# Fitting an antibody Fv to a tail fiber assembly protein

A helical surface that mixes acidic, basic and nonpolar side chains poses an awkward chemical problem. A binder has to cover the greasy patches while compensating any polar groups it strips of water, and these can lie just a turn apart. That was the situation at this site on a tail fiber assembly protein from Yersiniaceae.

Target sequence: MYQRALAGDYGVVSVCPDDGNYYEWDCSGWVLARTHAELEQEADEYKKANLLTLAAEAIAPLQDAVDLAIATDSEKELITAWKKYRVLLMKIDIAQSPDIIWPVVPE

Starting antibody Fv: VH: QVQLVQSGAEVKKPGSSVKVSCKASGYTSTYLPINWVRQAPGQGLEWMGWIYPDDGITYYNPKFKGRVTITADKSTSTAYMELSSLRSEDTAVYYCARQGRFGALGYWGQGTTVTVSS VL: DIVMTQSPDSLAVSLGERATINCRSSQSLLTDLGSNYLEWYQQKPGQPPKLLIYKASNRASGVPDRFSGSGSGTDFTLTISSLQAEDVAVYYCFHKRSFPETFGGGTKVEIK

Backbone model:
């Protein structure tokens, strides 16, 4: 439901464009504040940060096991996979949004 | 405009499970994660975890270790949080929140009260 | 885990006066890209939280300009420059620098 609260106009309700862009109300109408492309780039930037954090959390205990010389062969394979994943994430250029190919999360 | 509508209040016995739903009303982006946050009576906010609905990637707060499962159904624009082995201290209001700009929790559901009573 | 400590626990301020809420993190929230992953939320009784500030200092859409966020690293401040009646709420800081993401304990703001 859309309303013009600031204008006090009850006869006509101006509807925000539904084209995937972000708009703000400026007292006379909806004004483009962020394009869909800008919003998608912001989302991809946050996703990269989130996945880098996920990788760091996955690597830490595996690295401890390696450092203590108690890592199993599967843990050694897994830490290698997570480290490769982190390298691929770090190489992602957010300017390429939305054409980013996200690496597959290790199992 | 995005609205998140959650399932209704629940009363549960200790040891049981609860599954709370969060349906996006209107347009929603599936490339942004859905978070779950709870608030016990008179207490602060507690982050439980998130899911990326597009690819199913999740992260759970270790405090809930193994008791929380977050899922999503893209076809219905609905996320779910299931909390198992309920205890009385799990009595809380459970919120879903969708991340927006730079991951900030810009959109919140109305909350679902879960009461665990012996 | 990063511990978020808010002060004060409660605050009574006269209408039109300045309210200042502090948040301290046990570890830096500043990223290598120069952004602080710190947010502020307002929660009124019986309502879900509402986003006020993201990245420490950016106001969310529709948030009045009397709300401002400042600080970097481990020390952050939410300022309400001229408290209004509708600003009575509990205010929470929240970090997303690492996992788990954690909220501060909250600051209850009341009218004198």
């Amino acid at each position: 439901m859309y309303q013009r609260a600031l204008a006090g106009d009850y006869g006509v309700v101006s509807v925000c464009p539904d084209d995937g862009n972000y708009y703000e109300w400026d007292c006379s109408g909806w004004v483009l504040a962020r394009t869909h492309a800008e919003l998608e780039q912001e989302a991809d930037e946050y996703k990269k940060a989130n996945l880098l954090t996920l990788a760091a959390e996955a690597i830490a205990p595996l690295q401890d096991a390696v450092d203590l010389a108690i890592a199993t062969d599967s843990e050694k394979e897994l830490i290698t996979a997570w480290k490769k994943y982190r390298v691929l994430l770090m190489k992602i250029d957010i300017a390429q949004s939305p054409d980013i190919i996200w690496p597959v999360v290790p199992e | 405009q995005v609205q998140l509508v959650q399932s209704g209040a629940e009363v549960k016995k200790p040891g049981s499970s609860v599954k709370v739903s969060c349906k996006a009303s209107g347009y929603t982006s599936t490339y942004l994660p859905i978070n779950w946050v709870r608030q016990a009576p008179g207490q602060g906010l507690e982050w439980m975890g998130w899911i990326y609905p597009d690819d199913g990637i999740t992260y759970y707060n270790p405090k809930f270790k193994g008791r929380v499962t977050i899922t999503a159904d893209k076809s219905t624009s609905t996320a779910y949080m299931e909390l198992s082995s309920l205890r009385s201290e799990d009595t809380a209001v459970y919120y879903c929140a969708r991340q927006g700009r730079f991951g900030a929790l810009g959109y919140w559901g109305q909350g679902t009260t879960v009461t665990v009573s012996s | 885990d990063i511990v978020m400590t808010q002060s004060p626990d409660s605050l009574a301020v006269s209408l039109g006066e300045r309210a200042t809420i502090n948040c301290r993190s046990s570890q830096s929230l500043l990223t290598d890209l120069g952004s602080n992953y710190l947010e502020w939320y307002q929660q009124k009784p019986g309502q879900p939280p509402k986003l006020l500030i993201y990245k420490a200092s950016n106001r969310a859409s529709g948030v009045p300009d009397r709300f401002s966020g400042s600080g970097s690293g481990t020390d952050f401040t939410l300022t309400i420059s001229s408290l209004q009646a509708e600003d009575v709420a509990v205010y929470y800081c929240f970090h997303k620098r690492s996992f788990p993401e954690t909220f501060g304990g909250g600051t209850k703001v009341e009218i004198k």

All structures here were predicted, and effects on binding were judged from those computed complexes rather than measured. HC and LC mark the binder's heavy and light chains, each numbered sequentially rather than by an antibody scheme. Every candidate was made from, and compared with, the best design so far, called the template.

In the starting model, CDR-H1 lay against target Ala43, CDR-H2 ran along target Lys47, Asn50, Leu51 and Leu54, and CDR-H3 met target Arg34, Leu39, Glu42 and Tyr46. CDR-L3 covered target Thr53, Leu54 and Glu57.

## Candidate 1: HC Tyr52Trp

With HC Tyr52Trp in place, the binder was predicted to hold the target far more loosely. The original CDR-H2 tyrosine rested against target Lys47 and hydrogen-bonded to target Asn50. Tryptophan is also aromatic, but it is bulkier and lacks the hydroxyl. No reliable pose emerged, so a poor fit could only be inferred. The starting design remained the template.

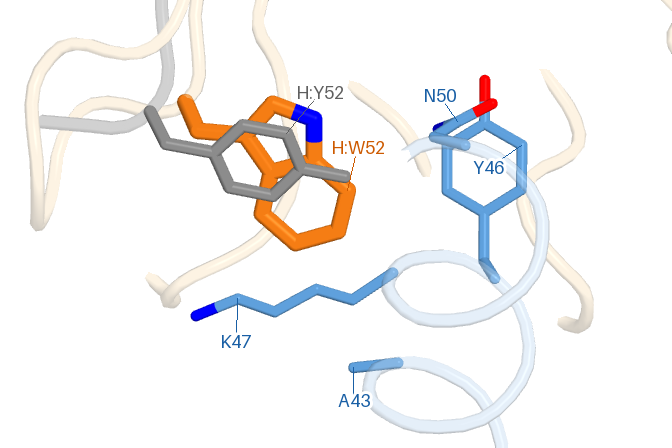
HC Tyr52Trp, with the old side chain in gray, the new one in orange, and target Ala43, Tyr46, Lys47 and Asn50 in blue. The close-ups each come from a single predicted structure, whose polar contacts are dashed; the text goes by what most predictions agree on, which may be fewer bonds.

## Candidate 2: HC Tyr59Leu

In predicted binding, HC Tyr59Leu made the binder superior to the template. Both side chains at this CDR-H2 position leaned on target Leu54, and the smaller leucine may have nested more comfortably against that aliphatic partner. The pose moved, costing the hydrogen bond from LC Ser61 to target Tyr22 and the contact of LC Phe99 with target Leu54, so the contacts alone did not explain the gain. The edit was carried forward.

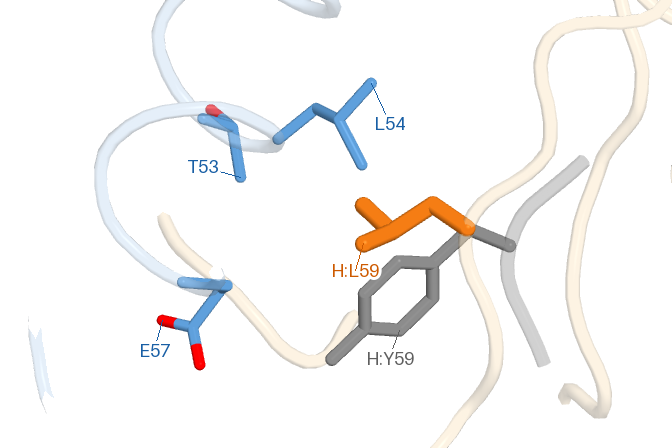
HC Tyr59Leu beside target Thr53, Leu54 and Glu57.

## Candidate 3: HC Asp55Glu

HC Asp55Glu was flagged for a possible gain in computed affinity. The salt bridge from this CDR-H2 position to target Lys47 was present before and after. Glutamate's extra methylene may have let the charges pair with less constraint on the loop. As the binder resettled, HC Tyr31 and HC Leu32 left target Ala43, and HC Gln99 lost its hydrogen bond to target Tyr46. The template became HC Tyr59Leu + HC Asp55Glu.

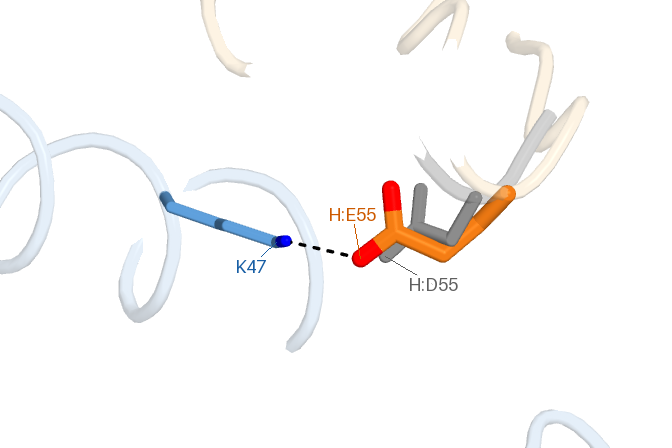
HC Asp55Glu next to target Lys47.

## Candidate 4: HC Arg101Tyr

Once HC Arg101Tyr was introduced, the binder was expected to bind about as before. In the template, this CDR-H3 arginine lay against target Leu39 and formed a salt bridge with target Glu42. In an altered pose, tyrosine contacted target Leu39 and Glu40, and its backbone hydrogen-bonded to that of target Ala43. The new interactions plausibly offset the lost charge pair. The edit was not kept.

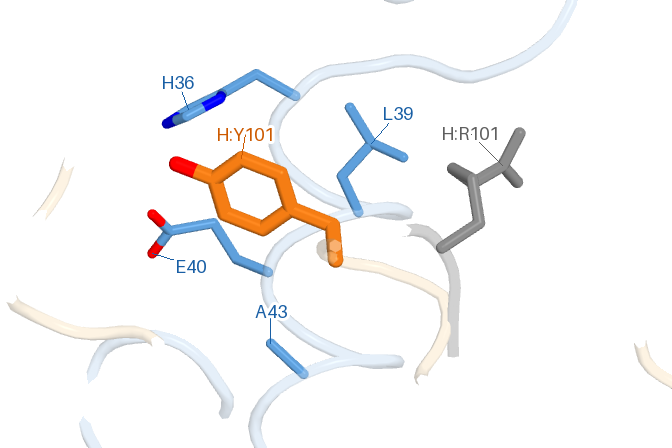
HC Arg101Tyr near target His36, Leu39, Glu40 and Ala43, with the old binder overlaid on the new pose.

## Candidate 5: HC Tyr52Leu

HC Tyr52Leu left the binder far inferior to the template in modelled binding. Tyrosine had lain across target Lys47 and Asn50 while hydrogen-bonding to the latter. Leucine offers neither a flat ring nor a polar tip, which suggested that hydrophobicity alone was insufficient. The complex could not be placed with confidence, and tyrosine stayed.

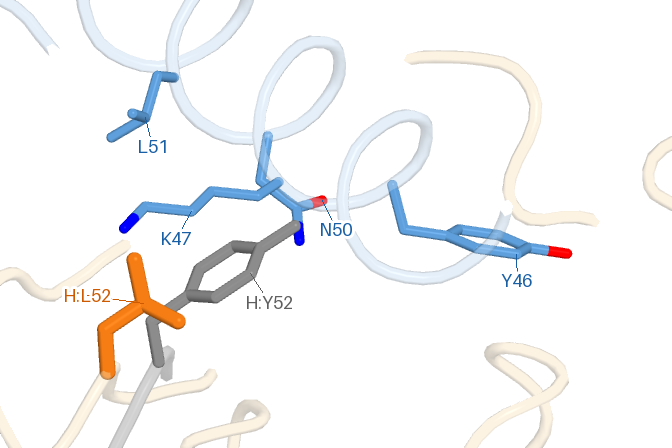
HC Tyr52Leu among target Tyr46, Lys47, Asn50 and Leu51.

## Candidate 6: HC Leu59Arg

The prediction for HC Leu59Arg flagged a possible large loss of affinity. Leucine only grazed target Thr53 and Leu54 in the template. After a change of pose, arginine pressed against both and formed a salt bridge with target Glu57. That looked like a richer interface, but the cost of desolvating and ordering a long charged side chain beside a nonpolar patch may have outweighed it. Leucine was retained.

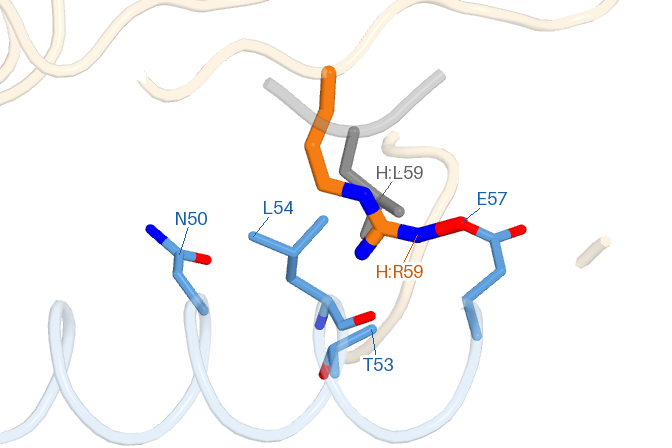
HC Leu59Arg with target Asn50, Thr53, Leu54 and Glu57.

## Candidate 7: HC Tyr27Ala

Carrying HC Tyr27Ala, the binder was predicted to bind much as it had. This CDR-H1 tyrosine had no consistent target contact in the template, and alanine merely brushed target Met1 in a shifted pose. Removing the ring presumably cost little because it was doing little in that arrangement. The template was unchanged.

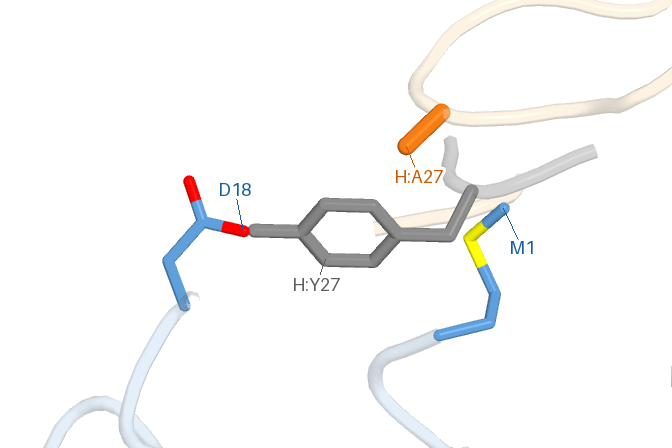
HC Tyr27Ala with target Met1 and Asp18.

## Candidate 8: LC Phe99Arg

As far as computed binding went, LC Phe99Arg put the binder well below the template, a large loss. The CDR-L3 phenylalanine covered target Thr53 and Glu57. Arginine stayed against target Glu57 and formed a salt bridge with it, but the pose moved and the contact with target Thr53 disappeared. An exposed ion pair competes with water and may have been a poor trade for the ring's packing. The edit was dropped.

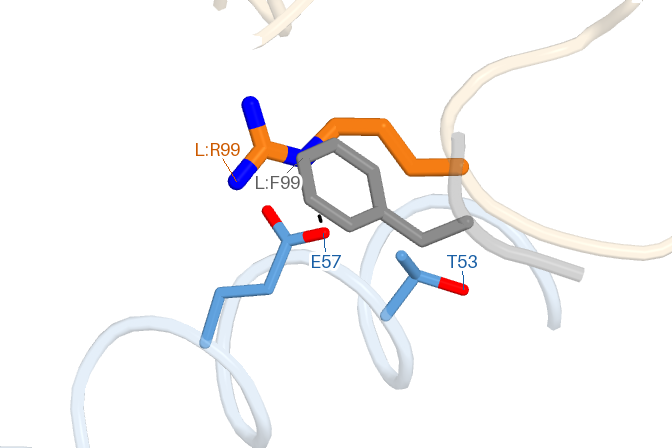
LC Phe99Arg beside target Thr53 and Glu57.

## Candidate 9: HC Tyr31His

HC Tyr31His registered as possibly neutral for predicted affinity. The CDR-H1 tyrosine sat against target Asp44 and hydrogen-bonded to it and to target Trp102. Histidine preserved the interactions with the aspartate but lost the bond to the tryptophan. In the adjusted pose, HC Tyr27 gained a hydrogen bond to target His36 and HC Leu32 returned to target Ala43, perhaps evening the balance. The template kept tyrosine.

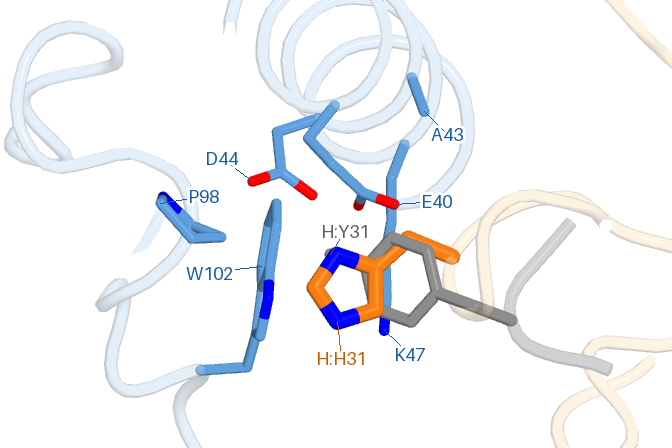
HC Tyr31His near target Glu40, Ala43, Asp44, Lys47 and Trp102.

## Candidate 10: HC Tyr52Gly

After HC Tyr52Gly, the modelled binder held the target much more loosely. Glycine removed the side chain that had covered target Lys47 and Asn50 and hydrogen-bonded to the asparagine. It may also have made CDR-H2 more flexible, although there was no trustworthy pose to inspect. The edit was discarded.

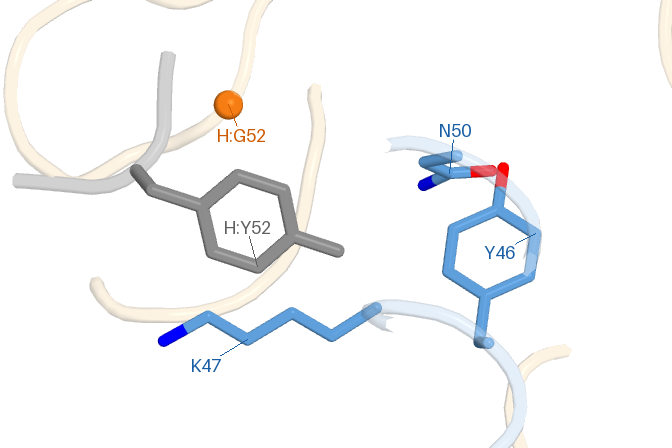
HC Tyr52Gly with target Tyr46, Lys47 and Asn50.

## Candidate 11: HC Tyr31Arg

In expected binding, HC Tyr31Arg was on par with the template. Tyrosine's hydrogen bonds to target Asp44 and Trp102 gave way to salt bridges with target Glu40 and Asp44, plus packing against that glutamate. The binder also moved, restoring the contact of HC Leu32 with target Ala43 and the hydrogen bond from HC Gln99 to target Tyr46. A cation suited this acidic patch, but apparently no better than a neutral hydrogen-bonding ring. The template stood.

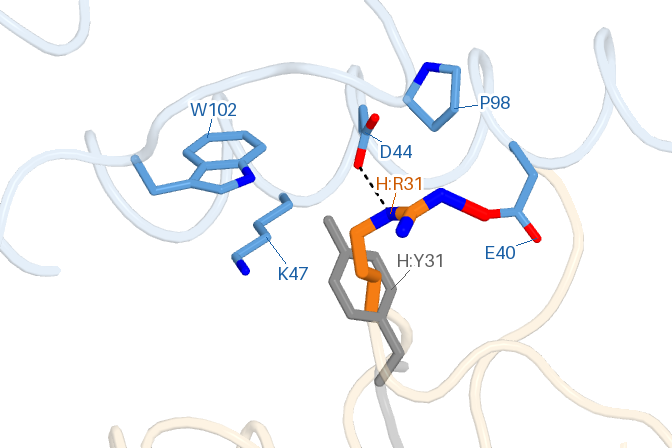
HC Tyr31Arg near target Glu40, Asp44, Lys47 and Trp102.

## Candidate 12: LC Phe99Lys

LC Phe99Lys drew a flag for a possible loss of computed affinity. Like arginine, lysine lay against target Glu57 and paired with its charge in a shifted pose, giving up phenylalanine's contact with target Thr53. The penalty was milder than with arginine, but a salt bridge again seemed unable to replace the broad aromatic face. Phenylalanine stayed.

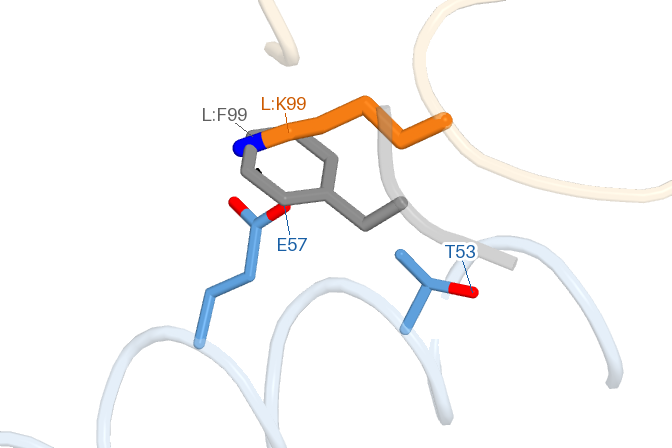
LC Phe99Lys beside target Thr53 and Glu57.

## Candidate 13: LC Glu101Phe

With LC Glu101Phe installed, predicted binding stayed about the same. This CDR-L3 glutamate only skimmed target Tyr46. Even after the pose adjusted, phenylalanine made just glancing contact with target Tyr46 and Asn50. A hydrophobic ring generally pays off when it is buried, and this one probably sat too far out. It was not carried forward.

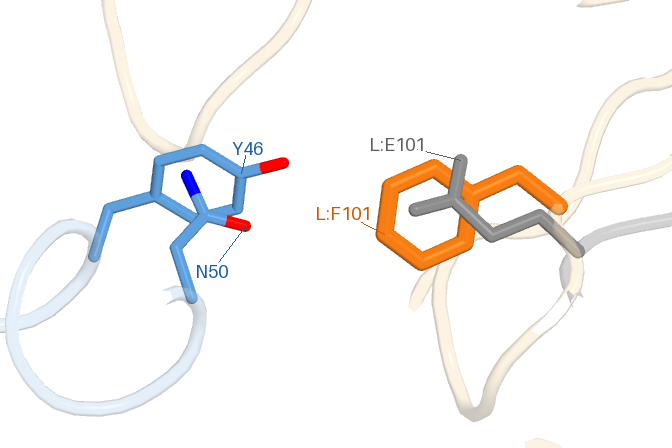
LC Glu101Phe near target Tyr46 and Asn50.

## Candidate 14: HC Tyr52Gln

HC Tyr52Gln made the binder far inferior to the template in predicted binding. Glutamine could in principle have replaced tyrosine's hydrogen bond to target Asn50, but it has no rigid ring to lay over that residue and target Lys47. No dependable pose was obtained. Taken with tryptophan, leucine and glycine, this suggested that the position needed tyrosine's shape and hydroxyl together, and the template kept it.

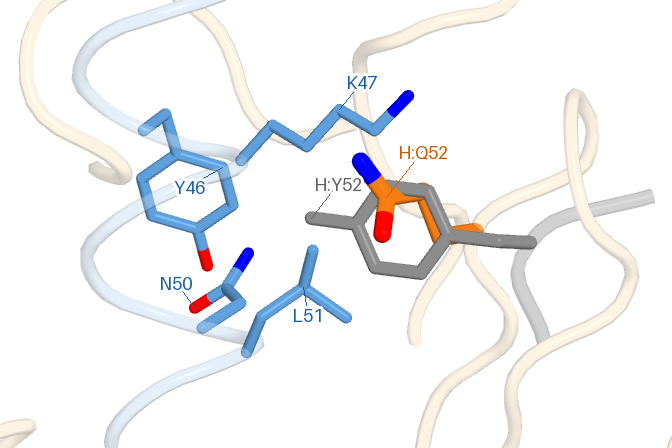
HC Tyr52Gln among target Tyr46, Lys47, Asn50 and Leu51.

## Candidate 15: LC Phe99Glu

The modelling flagged LC Phe99Glu for a possible affinity loss. Where phenylalanine had rested on target Thr53 and Glu57, glutamate hardly reached either in the new pose. Repulsion from target Glu57 may have contributed, but since both cations also fared worse, loss of the ring was the simpler shared explanation. The edit was set aside.

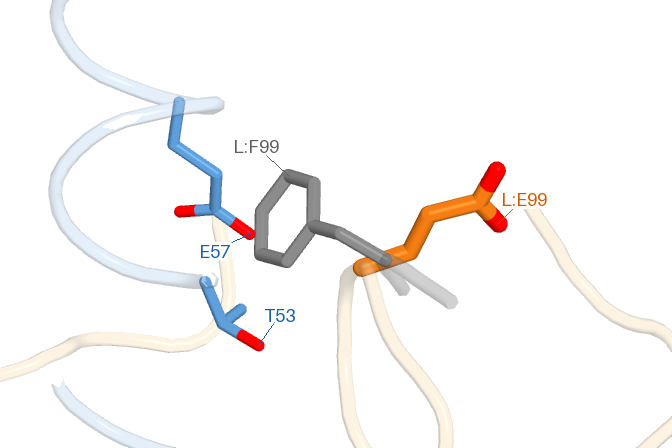
LC Phe99Glu beside target Thr53 and Glu57.

## Candidate 16: HC Thr28Leu

Once HC Thr28Leu was introduced, the binder was predicted to bind more tightly. The CDR-H1 threonine had made no lasting target contact, whereas leucine settled against target Glu40, whose methylenes offer some nonpolar surface. The pose shifted, and neighboring HC Tyr27 now contacted target His36 and Leu39 and hydrogen-bonded to target Glu40. The gain may therefore have come partly from drawing more of the loop into the interface. This candidate became the template.

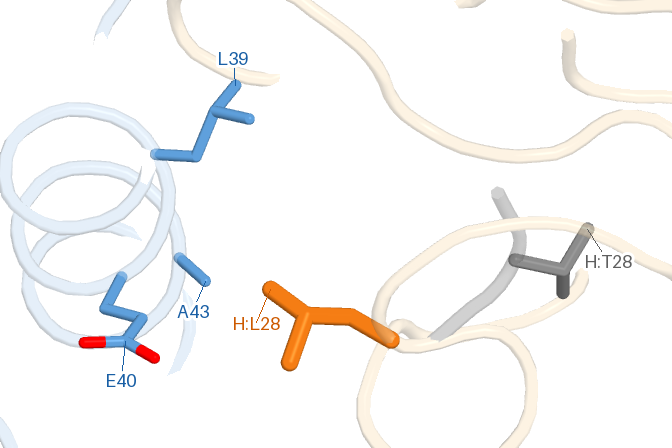
HC Thr28Leu near target Leu39, Glu40 and Ala43, with the old binder overlaid on the new pose.

## Candidate 17: HC Arg101Tyr

On the updated template, HC Arg101Tyr made the binder inferior in computed binding. Arginine now lay against target Arg34, close to a like charge, and tyrosine exchanged that for packing with target Leu39 and Glu40. However, the pose changed and HC Tyr27 lost its hold on target His36, Leu39 and Glu40. The tyrosines may have competed for the same patch, which would explain why this edit was neutral while HC Tyr27 was disengaged. Arginine was retained.

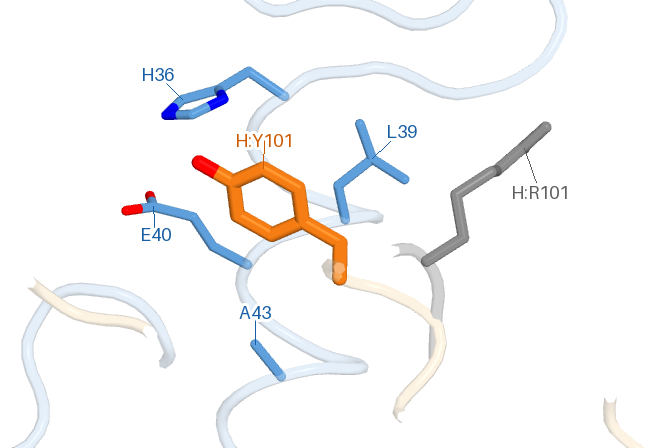
HC Arg101Tyr with target His36, Leu39, Glu40 and Ala43, the old binder superposed on the new pose.

## The resulting design: HC Thr28Leu + HC Asp55Glu + HC Tyr59Leu

The best design overall was predicted to bind far better than the start, and its interface was modelled with confidence.

Final sequence: VH: QVQLVQSGAEVKKPGSSVKVSCKASGYLSTYLPINWVRQAPGQGLEWMGWIYPDEGITLYNPKFKGRVTITADKSTSTAYMELSSLRSEDTAVYYCARQGRFGALGYWGQGTTVTVSS VL: DIVMTQSPDSLAVSLGERATINCRSSQSLLTDLGSNYLEWYQQKPGQPPKLLIYKASNRASGVPDRFSGSGSGTDFTLTISSLQAEDVAVYYCFHKRSFPETFGGGTKVEIK

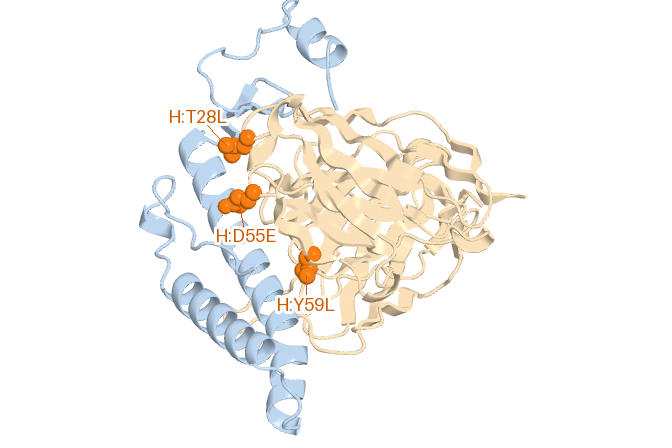
The whole final complex, with the target in pale blue, the binder in pale orange, and the side chains of HC Thr28Leu + HC Asp55Glu + HC Tyr59Leu as orange spheres.

## What this target wanted from a binder

The predictions favored an interface built around CDR-H2. HC Tyr52, against target Lys47 and Asn50, tolerated none of the replacements tried. Glutamate was preferred to aspartate at HC 55 for pairing with target Lys47, and a compact nonpolar leucine was preferred at HC 59 beside target Leu54. HC Trp50 on target Asn50 and HC Ile57 on target Leu51 and Val105 completed this surface, though neither was varied.

On one flank, the models favored the aromatic LC Phe99 over target Thr53 and Glu57. On the other, they favored leucine at HC 28 against target Glu40, with HC Tyr27 free to reach target His36 and Leu39. HC 31 was more permissive, accepting tyrosine, histidine or arginine as a polar partner for target Asp44, while a ring at LC 101 added nothing evident.

The predictions argued against replacing HC Tyr52, putting either charge at LC 99, or placing tyrosine at HC 101 once CDR-H1 occupied the neighboring patch. They also disfavored trading nonpolar side chains for a salt bridge to target Glu57: that bridge formed from both HC 59 and LC 99, and predicted binding fell each time.